Target, a glycosyltransferase family 2 protein from Bacillus (possibly a single domain of it): MEAKVSVIVPVYNSEKFISKCLESIIRQTYKNIEILIINDGSSDESETIINVYQKIDHRITYYYQNNSGPSKARNRGILNATGEYVIFLDSDDTVHENYVMYLLNEMISSNSDLVCCGYKDISRYGMLNCSDFNFESSYFCKFLHEDGL

Starting binder, a nanobody of 126 residues: EVQLVESGGGLVQAGDSLRLSCTASGRSISTSRVAWFRQAPGKEREFVSVINGRFGVTDYADSVRGRFSISADSAKNTVYLQMNSLKPEDTAVYYCAVKVPRGTGDVYSPDAGYHWGQGTQVTVSS

Predicted starting complex, target first:
């Protein structure tokens, strides 16, 4: 059985970047994903652009909130997530087509609660499987930094 | 096939506490999104609190934040709403709801594909 992965993308005034971000997620070789876009009160064309991509890929679900900061946006994404794993991506990042597959394989093979994939800094992007995750006060999760993945 | 039974409602005075329970059958709440909503007479059903059982993340309506606490006991397949410092404006029928797995609606919306309990009345006198 192929595990579902929830990709959570907080968005704030990202009209210049969001298209490439979403395109990189849509092209993932790992197909069993849901894409949760949390628009944190953008005033630019971010919403219009996201609506276009919703028509292209049915895995994209859109949520709007008044600007409350990235921690609250991530919490809303997690509250709505249905996957066994979650990944956070910033709206100004793009990821390799095998990104989800690599993180999931590392998570399973290492039996970890958290896997990170760094490119310049070793602790940037990760996948979470954390039942103790608590976002109530200012969002936070338990991280296990992986030496050597 | 999912059944939800709320209990713990009643008549109390302002400042009192109550604990509501929602026991589920036919589905595990420990991996479900479970919410409490309430409906005062003549008003629409409004969000109170939610827990994502898989990730343990919770949230609250601003009107109850700091006074109400949601929790789950997976062994009893039960979700609780602890209601402290009750006010007359908390008077309502309180509904437990479990969000369907394939729905894409927002957990804060009562229209978002919930299975509903029968409700339990909470009345707070001044």
């Amino acid at each position: 059985m192929e595990a579902k992965v929830s990709v959570i993308v907080p968005v704030y005034n990202s009209e210049k970047f969001i298209s490439k971000c979403l395109e990189s997620i849509i092209r993932q070789t790992y197909k069993n994903i849901e894409i949760l876009i949390i628009n944190d009160g953008s005033s630019d064309e971010s919403e219009t652009i996201i609506n276009v991509y919703q028509k292209i890929d049915h895995r994209i679900t859109y949520y709007y909130q008044n600007n409350s900061g990235p921690s609250k946006a991530r919490n809303r994404g997690i509250l709505n997530a249905t996957g066994e794993y979650v990944i956070f991506l910033d709206s100004d990042d793009t990821v390799h087509e095998n990104y989800v597959m690599y993180l999931l394989n590392e998570m399973i093979s290492s039996n970890s609660d958290l896997v990170c994939c760094g490119y310049k800094d070793i602790s940037r992007y990760g996948m979470l499987n954390c039942s103790d995750f608590n976002f109530e006060s200012s969002y936070f999760c338990k991280f296990l930094h992986e030496d050597g993945l | 096939e999912v059944q939800l039974v709320e209990s713990g409602g009643g008549l109390v005075q302002a400042g009192d506490s109550l604990r509501l329970s929602c026991t589920a059958s036919g589905r595990s709440i420990s991996t479900s999104r479970v919410a409490w909503f309430r409906q005062a007479p003549g008003k629409e059903r409004e969000f109170v609190s939610v827990i994502n059982g898989r990730f343990g993340v919770t949230d609250y309506a601003d009107s109850v934040r700091g006074r109400f606490s949601i929790s789950a006991d997976s062994a009893k397949n039960t979700v609780y709403l602890q209601m402290n410092s009750l006010k007359p404006e908390d008077t309502a029928v309180y509904y437990c709801a479990v969000k369907v797995p394939r729905g894409t609606g927002d957990v804060y919306s009562p229209d978002a594909g919930y299975h509903w309990g029968q409700g339990t009345q909470v009345t707070v006198s001044s």

The site centred on the target's helical residues R76, I78, L79 and N80, bordered by Y63 and V86 in strands and by a loop running from A81 to E84. The nanobody met it mainly with CDR2 and CDR3, along with R33 of CDR1. Residues are numbered sequentially along each chain, without an antibody numbering scheme.

All structures and outcomes here reflect how a structure prediction model saw the interface, and none was measured in a lab. Each mutant carried one substitution in the nanobody and was compared with the reference, the best design up to that point.

## Mutant 1: D106Y

D106Y, in CDR3, ranked far lower than the starting design. The aspartate had packed against the target's Y63, formed a salt bridge with R76 and hydrogen-bonded to N80. With tyrosine, the model could not place the binder reliably. Lost charge, added bulk or both may have been responsible.

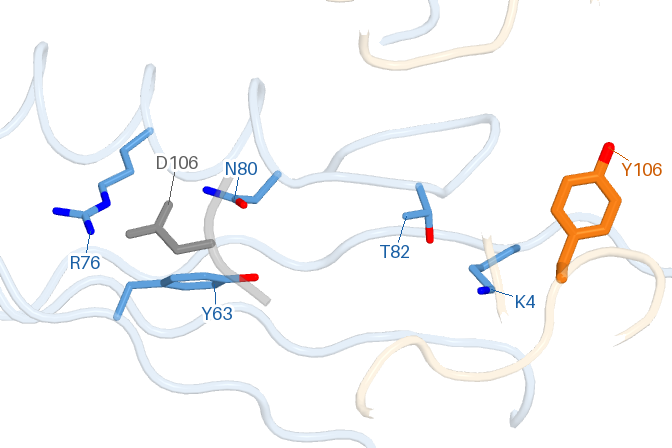
D106Y laid onto the earlier design's pose near the target's Y63, R76 and N80, with the old side chain gray, the new one orange and target residues blue. In every panel, a dashed line is a polar contact in that particular model; only those that persist from model to model count as bonds in the text.

## Mutant 2: V107A

V107A, also in CDR3, left predicted affinity about the same. Valine had rested against the target's L79 and N80. Alanine gave up the packing on N80 but kept that on L79 and the backbone hydrogen bond to N80, while the binder's R33 gained a hydrogen bond to N80. A methyl group apparently sufficed, though the reference kept valine.

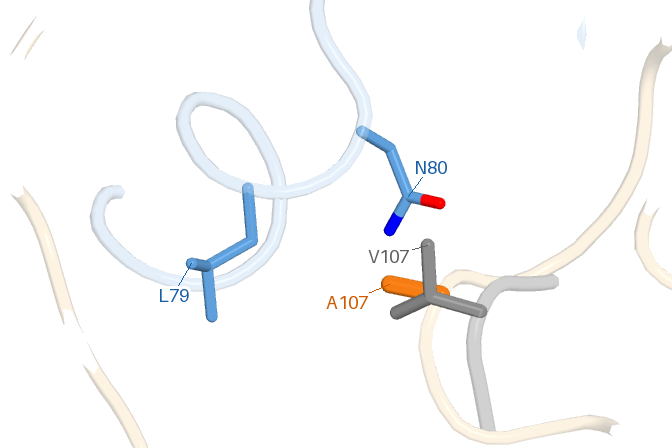
V107A beside the target's L79 and N80.

## Mutant 3: D59P

With D59P in CDR2, the modelled interface deteriorated sharply. Aspartate had lain against the target's L79, and the mutant had no trustworthy pose. Proline restricts the backbone and lacks an amide hydrogen, so it may have distorted this part of the nanobody.

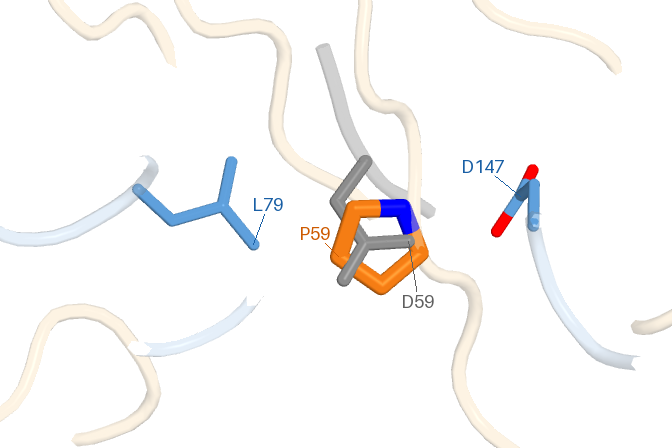
D59P with the target's L79 and D147.

## Mutant 4: F55M

The CDR2 substitution F55M ranked about level with the reference. Methionine packed against the target's I78 and V86, just as phenylalanine had. This suggested that a flexible hydrophobic chain could cover the patch as well as a ring. The reference stayed unchanged.

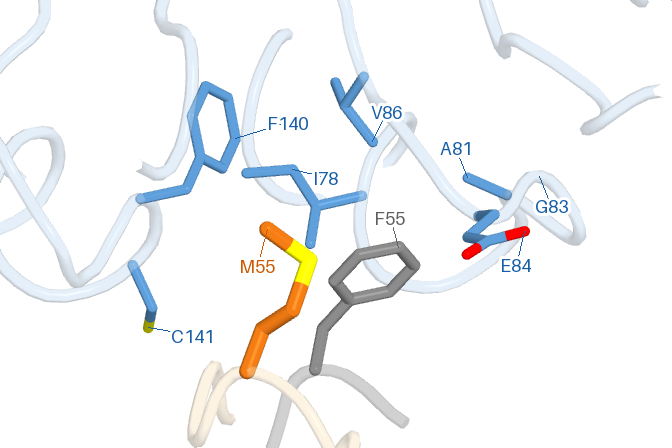
F55M near the target's I78, A81 and V86.

## Mutant 5: F55Y

F55Y was predicted to boost binding. Tyrosine kept the packing on the target's I78 and V86, extended it to A81 and hydrogen-bonded to the backbone of G83. Its hydroxyl probably let one side chain both cover the hydrophobic patch and engage the loop beside it.

Elsewhere, the binder's R33 settled against N80, its N52 gained a hydrogen bond to the L79 backbone, and its framework residue R65 no longer lay near the target's like-charged K72. This mutant became the reference.

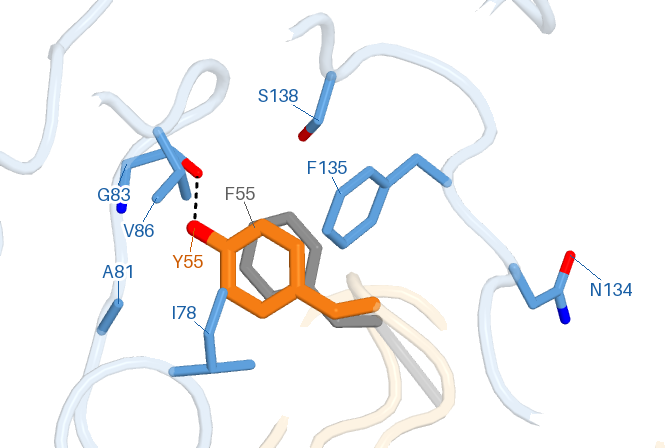
F55Y among the target's I78, A81, G83 and V86.

## Mutant 6: D106N

Predicted affinity decreased steeply with D106N. No dependable pose remained to compare with aspartate's contacts to the target's Y63, R76 and N80. Asparagine is nearly the same size and can still form hydrogen bonds, but it is neutral. Taken with D106Y, this pointed to the negative charge facing R76 as the feature that mattered.

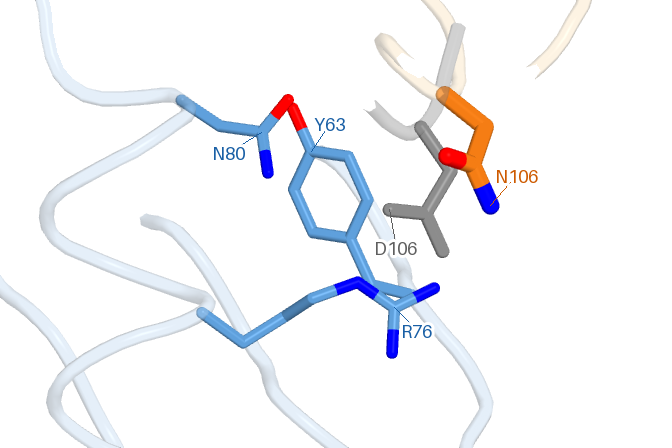
D106N with the target's Y63, R76 and N80.

## Mutant 7: V107H

V107H ranked far below the reference. Valine had fitted against the target's L79 and N80, whereas histidine left the binder's placement uncertain. Since alanine had been tolerated, the likely difficulty was a larger, more polar side chain in a close, partly hydrophobic contact.

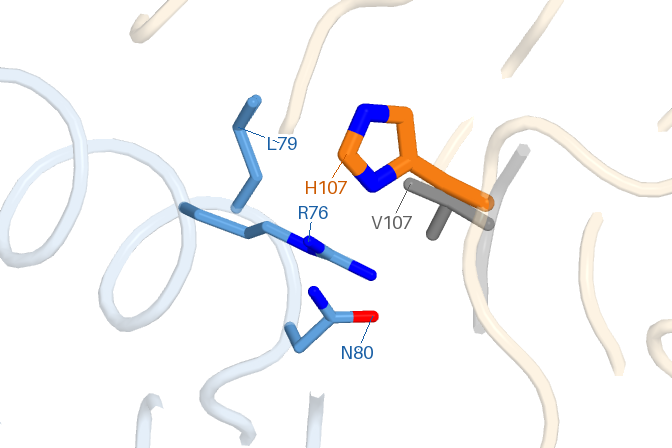
V107H near the target's R76, L79 and N80.

## Mutant 8: Y55N

Y55N was predicted to diminish binding greatly. Tyrosine's packing on the target's I78, A81 and V86 disappeared, as did its bond to G83. Asparagine instead hydrogen-bonded to the I78 backbone, made a backbone-to-backbone bond with C130, and packed against C130 and F133. The binder's V57 also reached F133, while its V107 lost L79.

The new contacts evidently did not compensate. Phenylalanine, methionine and tyrosine all offer a large nonpolar surface, which this patch seemed to need.

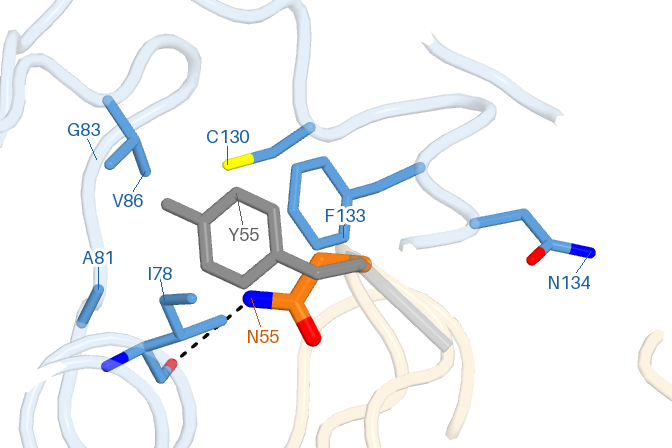
Y55N with the target's I78, V86, C130 and F133.

## Mutant 9: R54H

The modelled interface deteriorated markedly with R54H in CDR2. Arginine had packed against the target's E84, and histidine did so too, adding a hydrogen bond to its backbone. The contacts therefore did not explain the result. A long, positive side chain may suit the surroundings of a glutamate better, although no salt bridge had been seen.

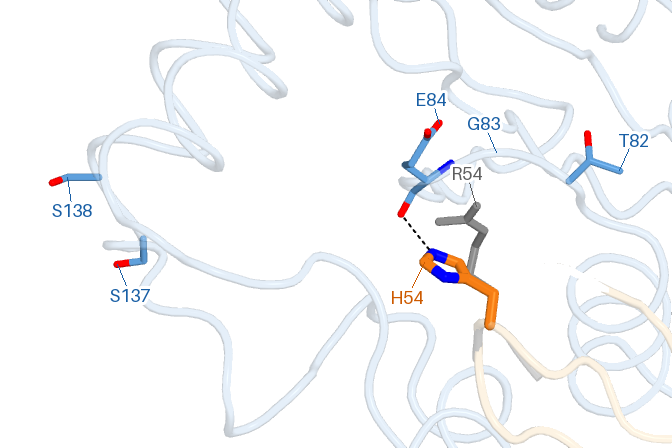
R54H beside the target's T82, G83 and E84.

## Mutant 10: S32E

S32E, in CDR1, increased predicted affinity. Neither serine nor glutamate made steady contact with the target, but the pose shifted and the binder's Y55 gained packing on the target's F143. The benefit was presumably indirect, perhaps through loop shape or overall charge. The new reference carried S32E and F55Y.

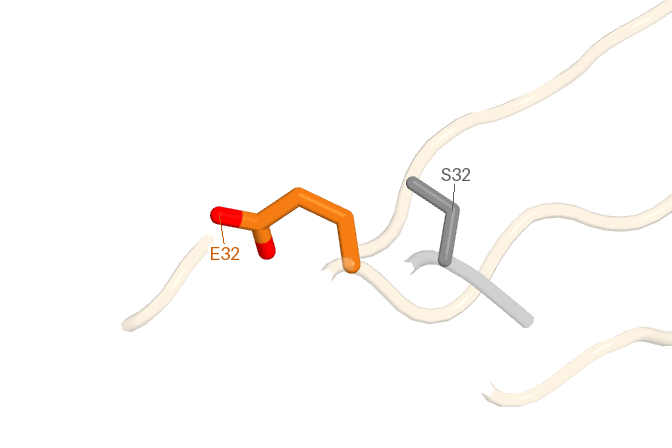
S32E, with no target residue close enough to be drawn.

## Mutant 11: V50D

V50D, in CDR2, was predicted to diminish binding severely. Valine had packed against the target's L79, and with aspartate the model settled on no convincing pose. Burying a carboxylate against a leucine strips away its water without supplying a polar partner, a plausible reason for the loss.

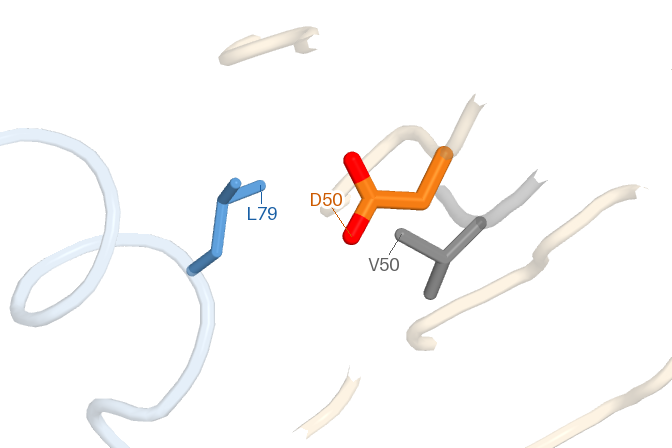
V50D next to the target's L79.

## Mutant 12: S109D

The modelled interface held steady with S109D in CDR3. Neither residue touched the target consistently, although the binder's T104 gained a backbone hydrogen bond to the target's Y63. Unlike S32E, this added negative charge brought no advantage, and it was not carried forward.

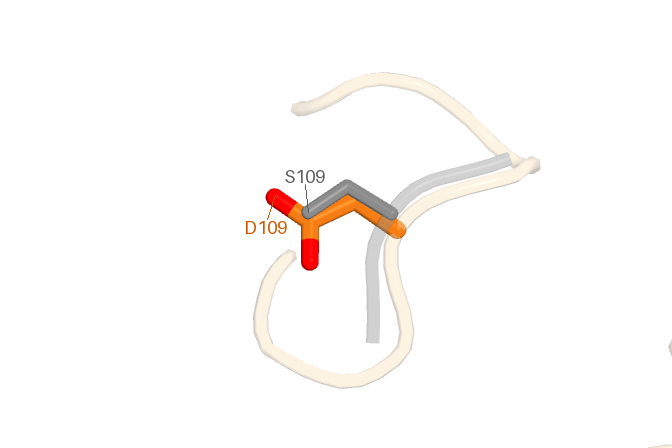
S109D, with no target residue near enough to show.

## Mutant 13: V107T

With V107T, predicted affinity decreased sharply. Valine's fit against the target's L79 and N80 gave way to an unreliable pose. Threonine has almost the same shape, with a hydroxyl in place of a methyl group, so size was an unlikely cause. Alongside the alanine and histidine mutants, this suggested that the position tolerated a smaller side chain but not a polar one.

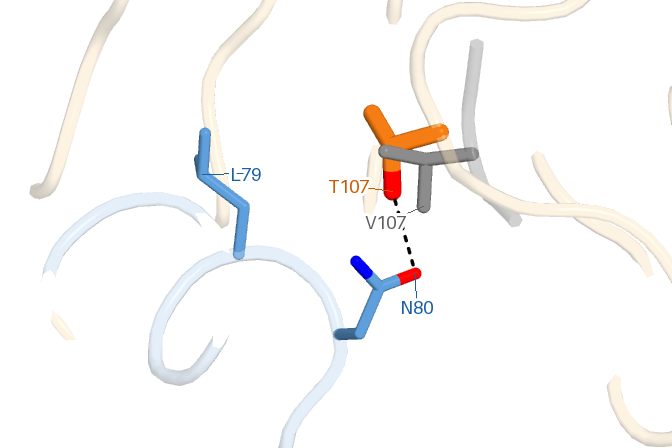
V107T against the target's L79 and N80.

## Mutant 14: Y55F

Y55F, restoring the original residue with E32 now present, ranked lower. Phenylalanine kept the target's I78 and V86 and picked up E84, but lost the packing on A81 and F143 and the hydrogen bond to G83. The pose shifted, the binder's R54 gained packing on E84, and its N52 lost the bond to the L79 backbone. The hydroxyl had now been favored in both backgrounds, so tyrosine stayed.

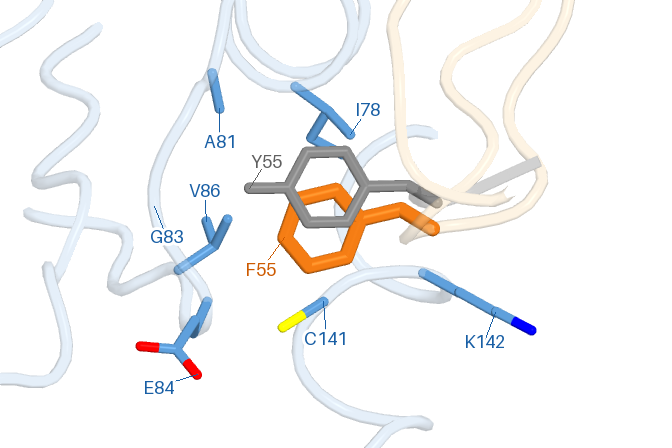
Y55F among the target's I78, A81, G83, E84 and V86.

## Mutant 15: G113D

The modelled interface improved with G113D in CDR3. Neither glycine nor aspartate had a lasting contact with the target, but the pose shifted and the binder's Y108, which had packed on the target's R76 from the start, reached L79. Replacing a flexible glycine may have steadied the loop, though the contacts did not establish the cause. G113D joined S32E and F55Y in the reference.

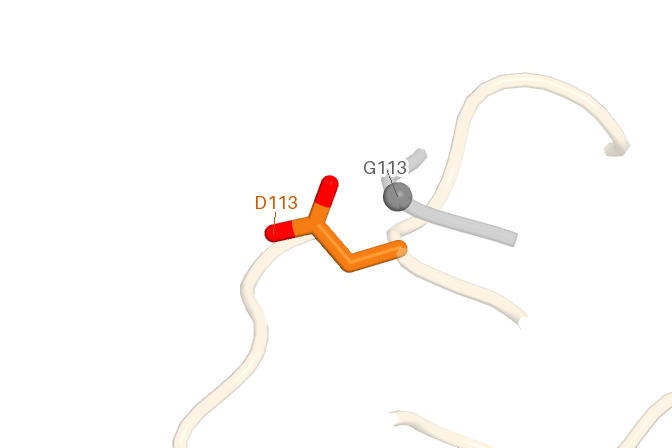
G113D, with no target residue within drawing range.

## Mutant 16: G56S

G56S, in CDR2, made little difference to predicted binding. Glycine had only grazed the target's K142, and serine made no steady contact. The position appeared to have room for a small side chain but nothing to gain from this one, and glycine was retained.

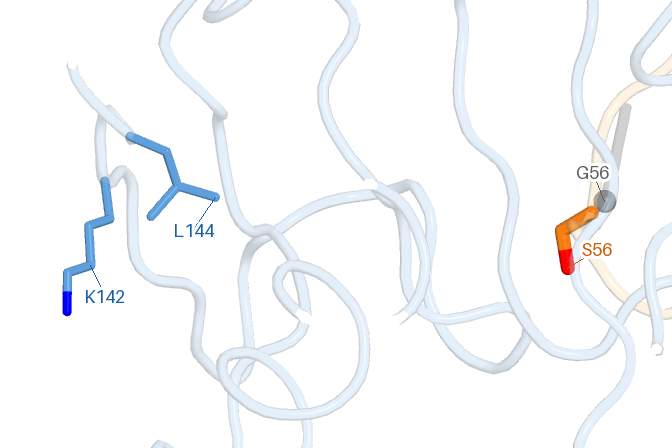
G56S near the target's K142 and L144.

## Mutant 17: R33S

Predicted affinity decreased with R33S in CDR1. Arginine had packed against the target's N80 and hydrogen-bonded to its backbone, whereas serine bonded to the L79 backbone in a shifted pose. The binder's V57 gained packing on the target's N75, but its N52 lost its packing on L79 and its bonds to the I78 and L79 backbones. Arginine's reach to N80 probably helped hold CDR2 in position as well.

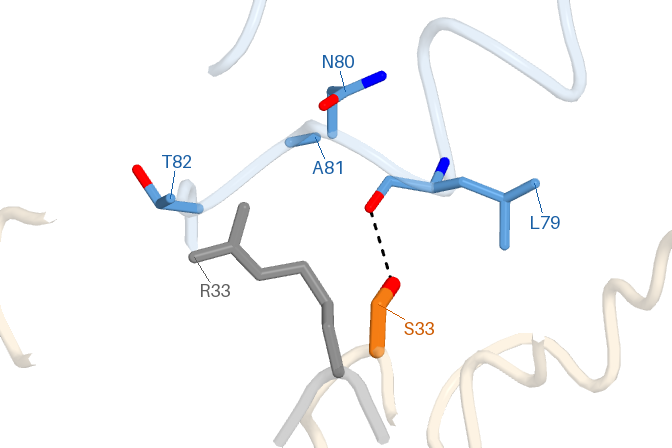
R33S with the target's L79, N80 and A81.

## Mutant 18: V57Y

The CDR2 substitution V57Y ranked neither clearly higher nor lower. Tyrosine kept valine's packing on the target's I78 and L79 and spread onto N75, F133 and F135. There was evidently room for a ring, but a broader contact did not bring a better prediction, and the reference kept valine.

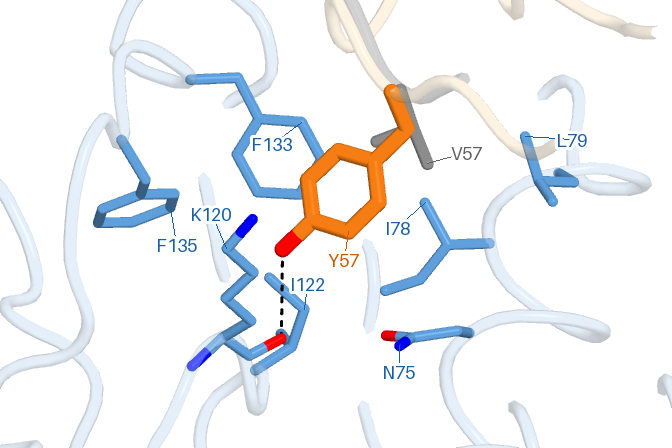
V57Y among the target's N75, I78, L79, F133 and F135.

## The final design

The best design combined S32E, F55Y and G113D. It ranked far higher than the starting nanobody, and its interface was modelled with confidence.

Final sequence: EVQLVESGGGLVQAGDSLRLSCTASGRSISTERVAWFRQAPGKEREFVSVINGRYGVTDYADSVRGRFSISADSAKNTVYLQMNSLKPEDTAVYYCAVKVPRGTGDVYSPDADYHWGQGTQVTVSS

Of the substituted residues, only Y55 touched the target steadily, packing against I78, A81, V86, C130 and F143 and hydrogen-bonding to the G83 backbone. The binder's R54 now lay against C130, and its R65 was again close to the target's K72.

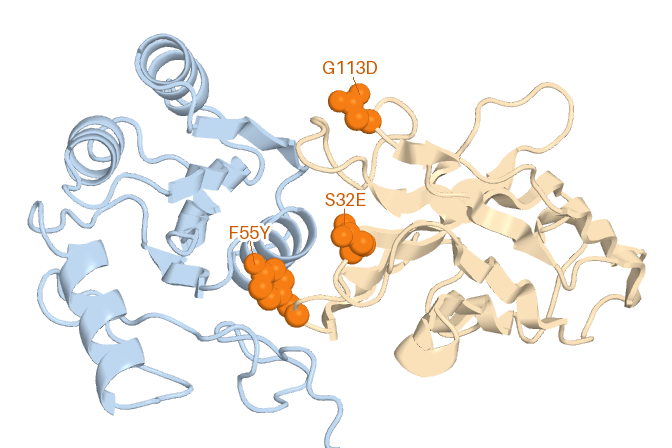
The final complex, with the target pale blue, the binder pale orange and the side chains that differ from the start as orange spheres.

## What this target wants

The predictions favor a binder that surrounds the target's L79, here with V50, N52, V57, D59, V107 and Y108. Nonpolar side chains were preferred at binder positions 50 and 107, with valine or alanine serving at 107. Position 55 called for a large hydrophobic side chain over the target's I78 and V86, and tyrosine did best, probably because it also bonded to the G83 backbone.

Around this core, the predictions favor aspartate at binder position 106 facing the target's R76, arginine at 33 reaching N80, and arginine over histidine at 54. N52 supplied hydrogen bonds to the target's backbone, though it was never varied. E32 and D113 helped without steady contact, so their benefit may be particular to this nanobody.

The predictions argue against neutralizing position 106, placing polar groups at 50 or 107, using a small polar residue at 55, shortening R33 to serine, or introducing proline at 59. Extra contacts alone did not reliably raise predicted affinity.